The DUF1415 domain-containing protein from Aquimonas poses a problem of mixed chemistry. Its helical site combines alanines and leucines, which offer nonpolar surface, with aspartates and glutamates, which are costly to shield from water without a polar partner.

Target sequence: MPTRDPSTALAACQQWLERAVIGLNLCPYARAPHVGGRIRWVLSEAADSDGVIEELLRELEHLRQHEITEVETTLLVVPQLLADFDGYLDLLHAAEALLQALGYAGEFQLASFHPDYRFEGADADAVENCTNRSPLPMLHVLREDSISRIVDAGADVDAIPERNQQRLRELGHAGWRRLFEAD

Starting minibinder, 72 residues: MNEKIEKLLKKLEKFLEAAGASDNELAEIFERFFKELKKILSKEEAEEIFKEMVKIYLRARRRNRENSSDKQ

All structures and binding effects here are model predictions, and experiments might show something different.

At the start, binder helix 2 lays L26 and F30 against target A97. Helix 3 sets F50 and V54 on target L98 and pairs R61 and R65 with target D90. Each mutant is built on the reference, the best design so far, and its swaps carry forward only if it becomes the new reference.

The first mutant, Y57M/L58I, changes helix 3 residues that touch target A94 and D90, respectively. It is predicted to be a far weaker hit than the reference. No reliable pose emerges; the lost ring or isoleucine's branching near the backbone could be responsible.

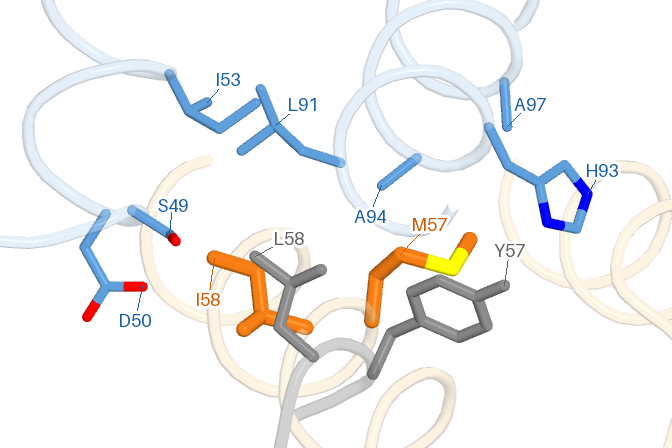
Y57M/L58I overlaid on the reference pose near target I53, L91 and A94, with old side chains gray, new ones orange and target residues blue. These views use one predicted model apiece and draw its polar contacts as dashes; only those that persist from model to model count as bonds in the text.

A21V/F34L alters a loop alanine with no lasting target contact and a phenylalanine resting on target L102. The variant is a worse binder in the model. Its placement is uncertain, but leucine may cover that nonpolar patch less well.

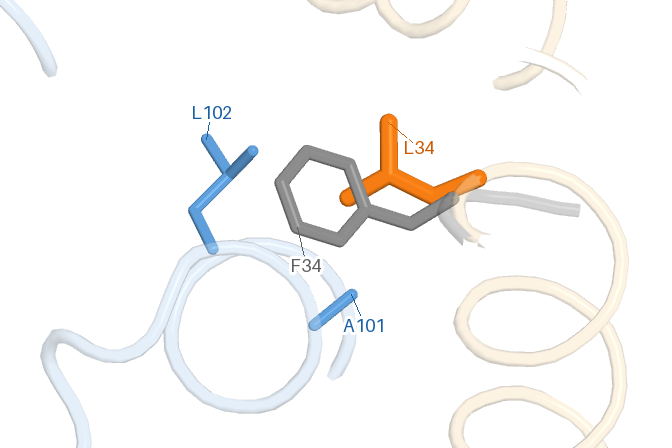
F34L beside target A101 and L102.

A27Y/S69R replaces a helix 2 alanine that grazes target A97 and Q100, and a helix 3 serine with no regular partner. Predicted binding improves, and this becomes the reference. Y27 lies against target H93 and A97 while R69 stays unengaged, so the ring is the likelier contributor, though the swaps are not tested apart.

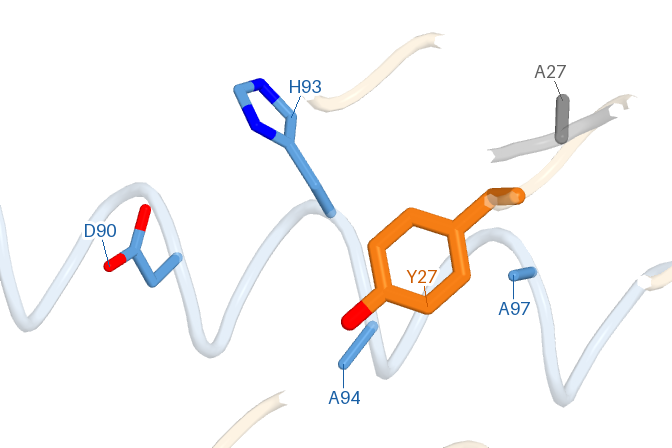
A27Y near target H93 and A97, with the old binder overlaid on the new pose.

In E47F/K55R, the outgoing helix 3 residues touch target L102 and D50, respectively. The mutant is computed to be a weaker hit. R55 forms a salt bridge with D50, and F47 moves to target L57, which binder K51 no longer touches. The new charge pair apparently does not repay the rearranged packing.

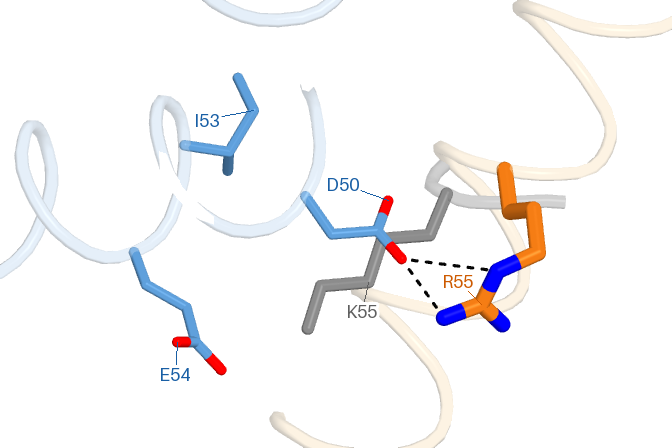
K55R beside target D50, I53 and E54.

K51R/L58F changes a lysine that touches target L57 and pairs with E54, and the leucine against target D90. This variant is predicted to be a far worse binder. It has no dependable pose; perhaps the bulkier side chains crowd helix 3 away from the site.

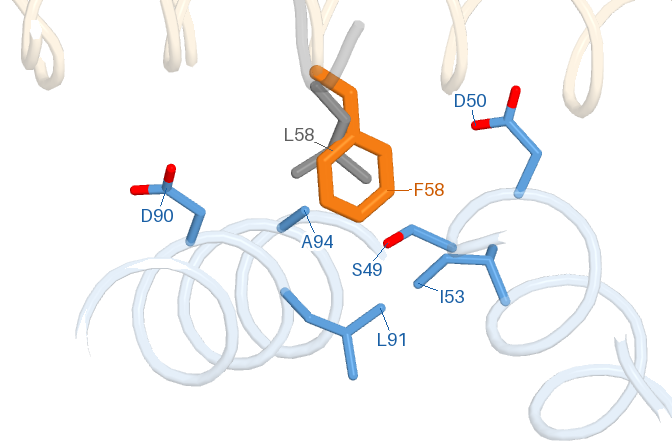
L58F among target S49, I53, D90 and L91.

D23R/F34K acts on helix 2, where D23 now lacks a steady partner and F34 touches target A101. Modelled binding improves, making this the reference. R23 meets target H93 and forms a salt bridge with E96, K34 hydrogen-bonds to the A101 backbone, and binder L26 and Y27 gain packing. Both swaps add positive charge, which plausibly suits this acidic target.

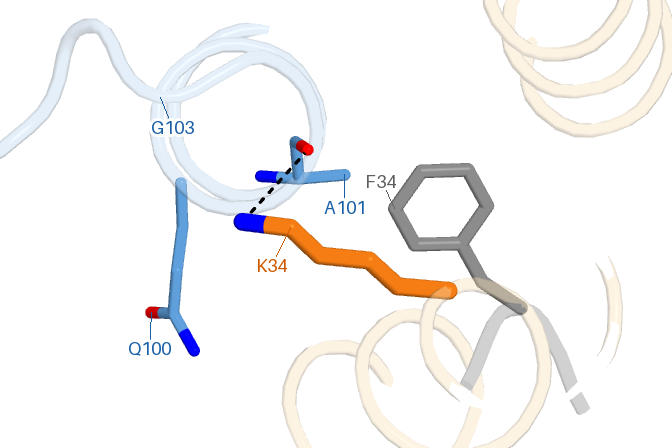
F34K beside target Q100, A101 and G103.

Y27I/F50V removes the rings covering target E96, A97 and Q100 (Y27) and A101 and L102 (F50). The prediction is a far weaker hit. No trustworthy pose results, and short branched side chains probably cannot span the same surface.

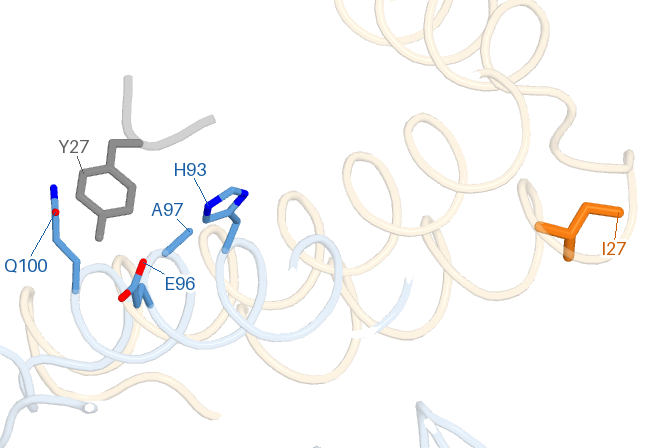
Y27I overlaid on the reference pose near target E96, A97 and Q100.

F30M/K51Q replaces the ring on target A97, L98 and A101, and the lysine paired with target E54. The variant is a far worse binder by computation. The model cannot place it with confidence, and either the missing ring or the missing charge might account for that.

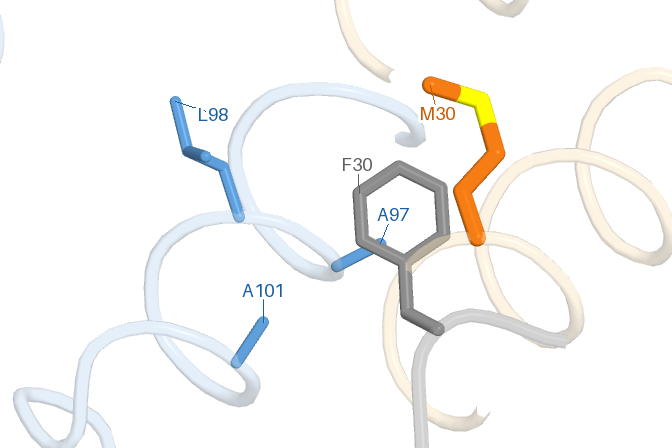
F30M overlaid on the reference pose near target A97, L98 and A101.

V54A/R61M trims a valine touching target I53, A94 and L98, and replaces an arginine paired with target D90. Predicted binding improves, and the mutant takes over as reference. A54 only brushes the target, while M61 still lies on D90. Binder L26 reaches target H93, L58 reaches S49, and K55 replaces K51 as the partner of target E54. A smaller residue at 54 may let the helices settle differently, though neither swap is isolated.

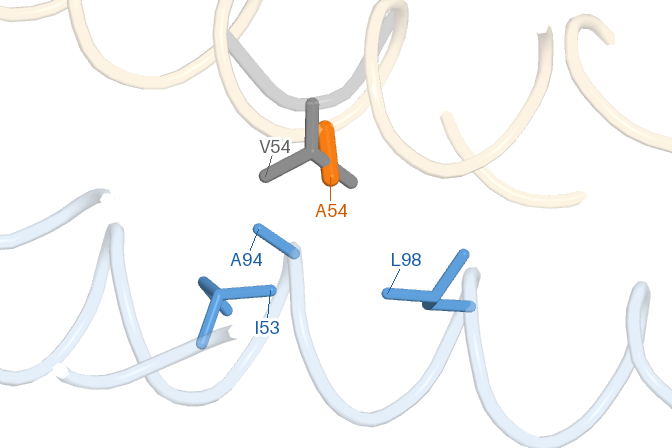
V54A facing target I53, A94 and L98.

L26A/E47N shortens the leucine on target H93 and A97 and the glutamate on target L102. A far weaker hit is predicted. N47 keeps its contact, but A26 disengages, binder K34 loses its hydrogen bond, and R23 switches from target E96 to D90. This suggests that leucine helps hold helix 2 in position.

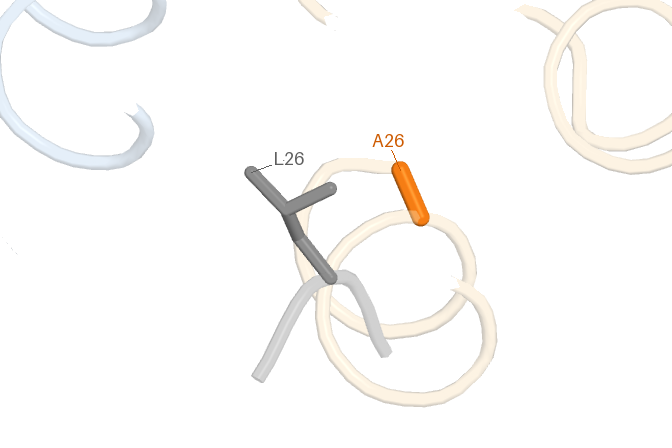
L26A, with no target residue close enough to be drawn.

F30M/K34M exchanges the ring on target A97 and L98 and the lysine bonded to the target A101 backbone. The model makes this a far worse binder. M34 packs against A97, L98 and A101, but M30 hardly reaches the target and binder L26 loses its packing. Helix 2 seems to slip, as R23 leaves target E96 for D86 and D90.

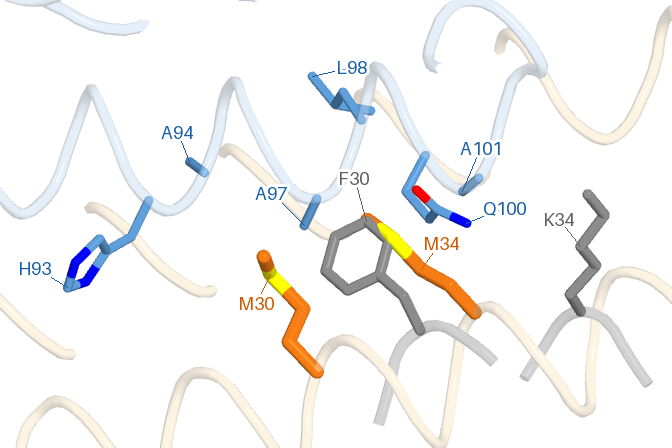
F30M/K34M near target A94, A97, L98 and A101.

K34I/L58M changes that same lysine and a leucine nestled among target S49, D90, L91 and A94. Computed binding falls sharply. I34 touches target A97 and M58 touches S49, I53 and L91, while binder L26 and R23 lose their hold on A97 and E96, respectively. Isoleucine's side chain cannot donate a hydrogen bond, which may leave helix 2 unanchored.

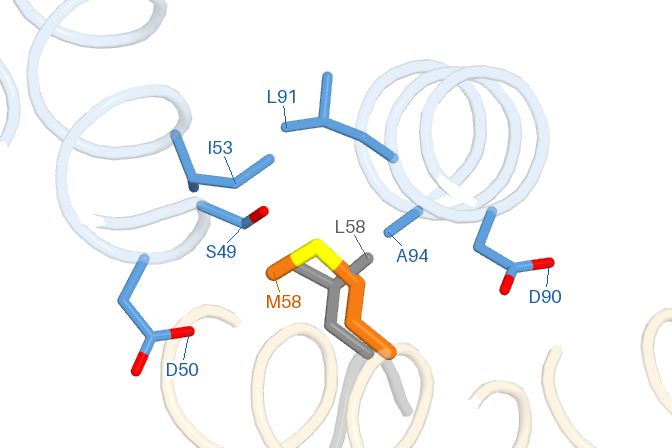
L58M among target S49, I53, D90 and L91.

R23F/R65S replaces the arginines paired with target E96 and D90, respectively. The mutant is expected to be a far weaker hit. No convincing pose is found, consistent with the loss of charge pairing on both helices.

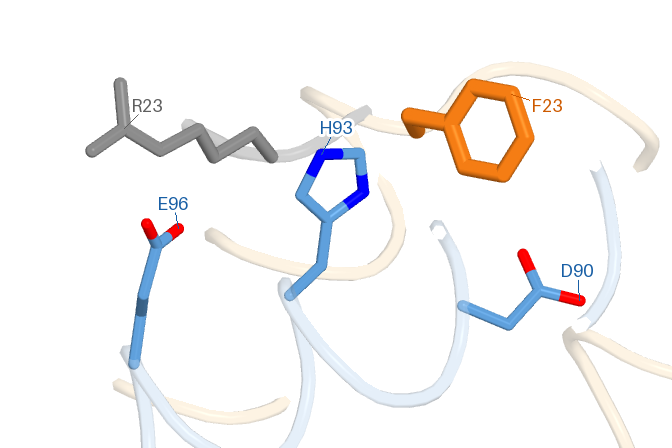
R23F overlaid on the reference pose near target D90, H93 and E96.

F30I/R62I swaps the ring on target A97 and L98 and an arginine that skims target D90. The variant is modelled as a far worse binder. Its pose is unresolved; since R62 makes so little contact, the ring is the likelier loss, although charge may matter too.

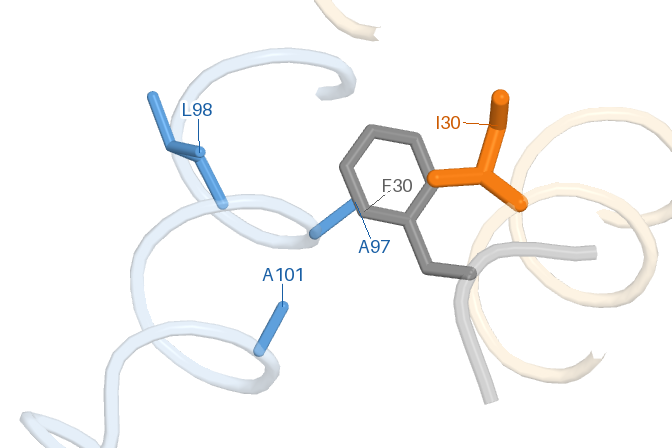
F30I overlaid on the reference pose near target A97, L98 and A101.

Y27G/K34I takes away the tyrosine on target E96 and A97 and the lysine bonded to target A101. Predicted binding is greatly reduced. I34 touches A101, but G27 has no stable contact, binder L26 lets go, and R23 drifts to target D86 and D90. Glycine offers no side chain and may also loosen the helix.

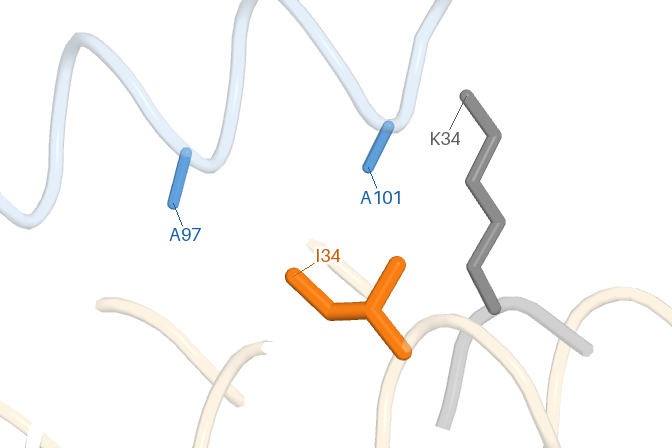
K34I near target A97 and A101, with the old binder overlaid on the new pose.

F30M/A54V replaces the ring on target A97 and L98 and restores valine where alanine just brushes target A94 and L98. It comes out of the model as a far weaker hit. M30 touches A97 and A101, and V54 regains its earlier packing, but binder L26 loses target H93 and L58 loses S49. Valine may undo the earlier settling, though every mutant containing F30M has fared badly.

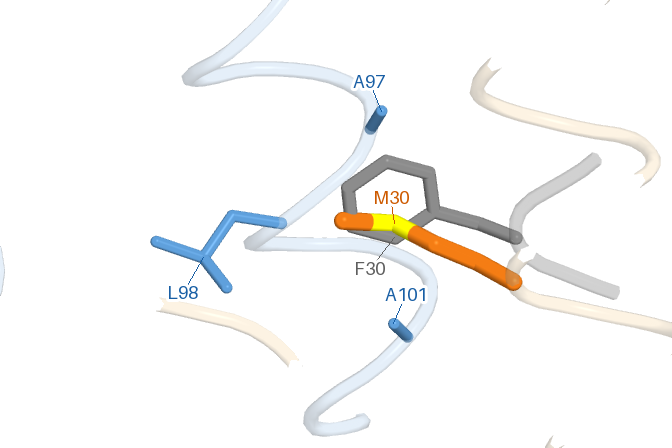
F30M beside target A97, L98 and A101.

Y57N/L58H puts polar side chains where both old residues lie against target D90 and A94. The variant is predicted to be a far worse binder. With no credible pose to inspect, poorer cover of the nonpolar surface around A94 is only a guess.

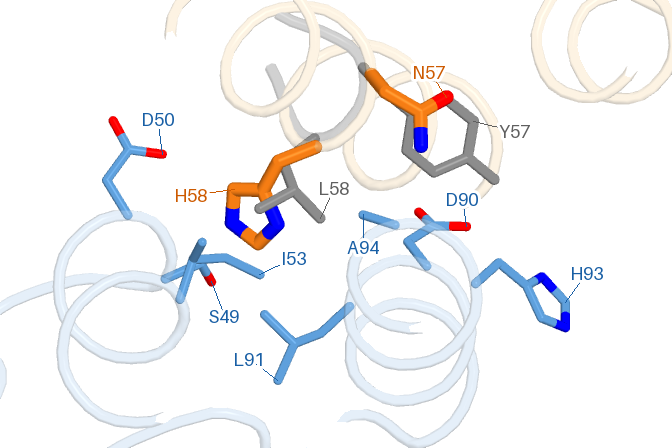
Y57N/L58H overlaid on the reference pose near target D90, L91 and A94.

F30R/E47Q changes the ring on target A97 and L98 and the glutamate on target L102. Modelled binding drops steeply. No pose is well supported, possibly because arginine brings a charge into a nonpolar patch.

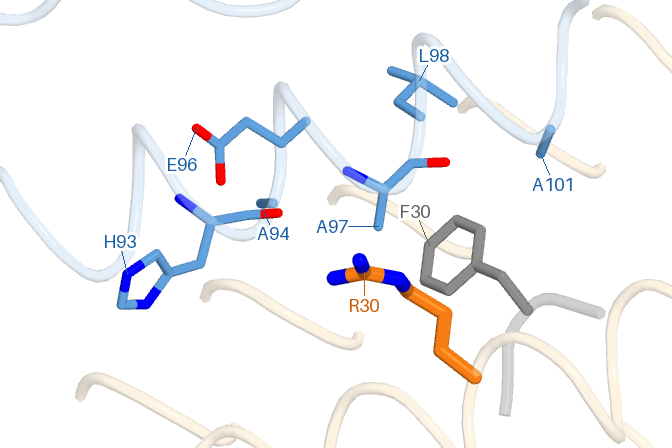
F30R overlaid on the reference pose near target E96, A97 and L98.

The best design overall is the reference reached with V54A/R61M. It carries D23R/A27Y/F34K/V54A/R61M/S69R and is predicted to bind far better than the start, with a confidently modelled interface.

Final sequence: MNEKIEKLLKKLEKFLEAAGASRNELYEIFERFKKELKKILSKEEAEEIFKEMAKIYLRAMRRNRENSRDKQ

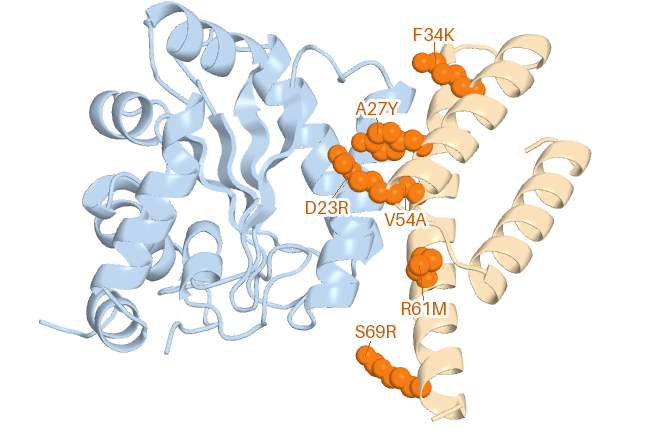
The final complex, with the target pale blue, the binder pale orange and side chains that differ from the start as orange spheres.

The predictions favor a nonpolar center flanked by positive charge, although paired swaps make each position's role an inference. On binder helix 2, that means leucine at 26 and aromatic rings at 27 and 30 around target A97. R23 pairs with target E96 on one side, and K34 donates a hydrogen bond to the target A101 backbone on the other.

On helix 3, they favor F50 over target A101 and L102, Y57 and L58 around target A94, and a small residue at 54 together with methionine at 61. Binder K55 and R65 supply partners for target E54 and D90. The changes to avoid are shrinking or charging the central rings, reshaping L58, trading K34 for an aliphatic residue, and stripping the flanking arginines. An added salt bridge is no guarantee of better predicted binding when the surrounding packing is lost.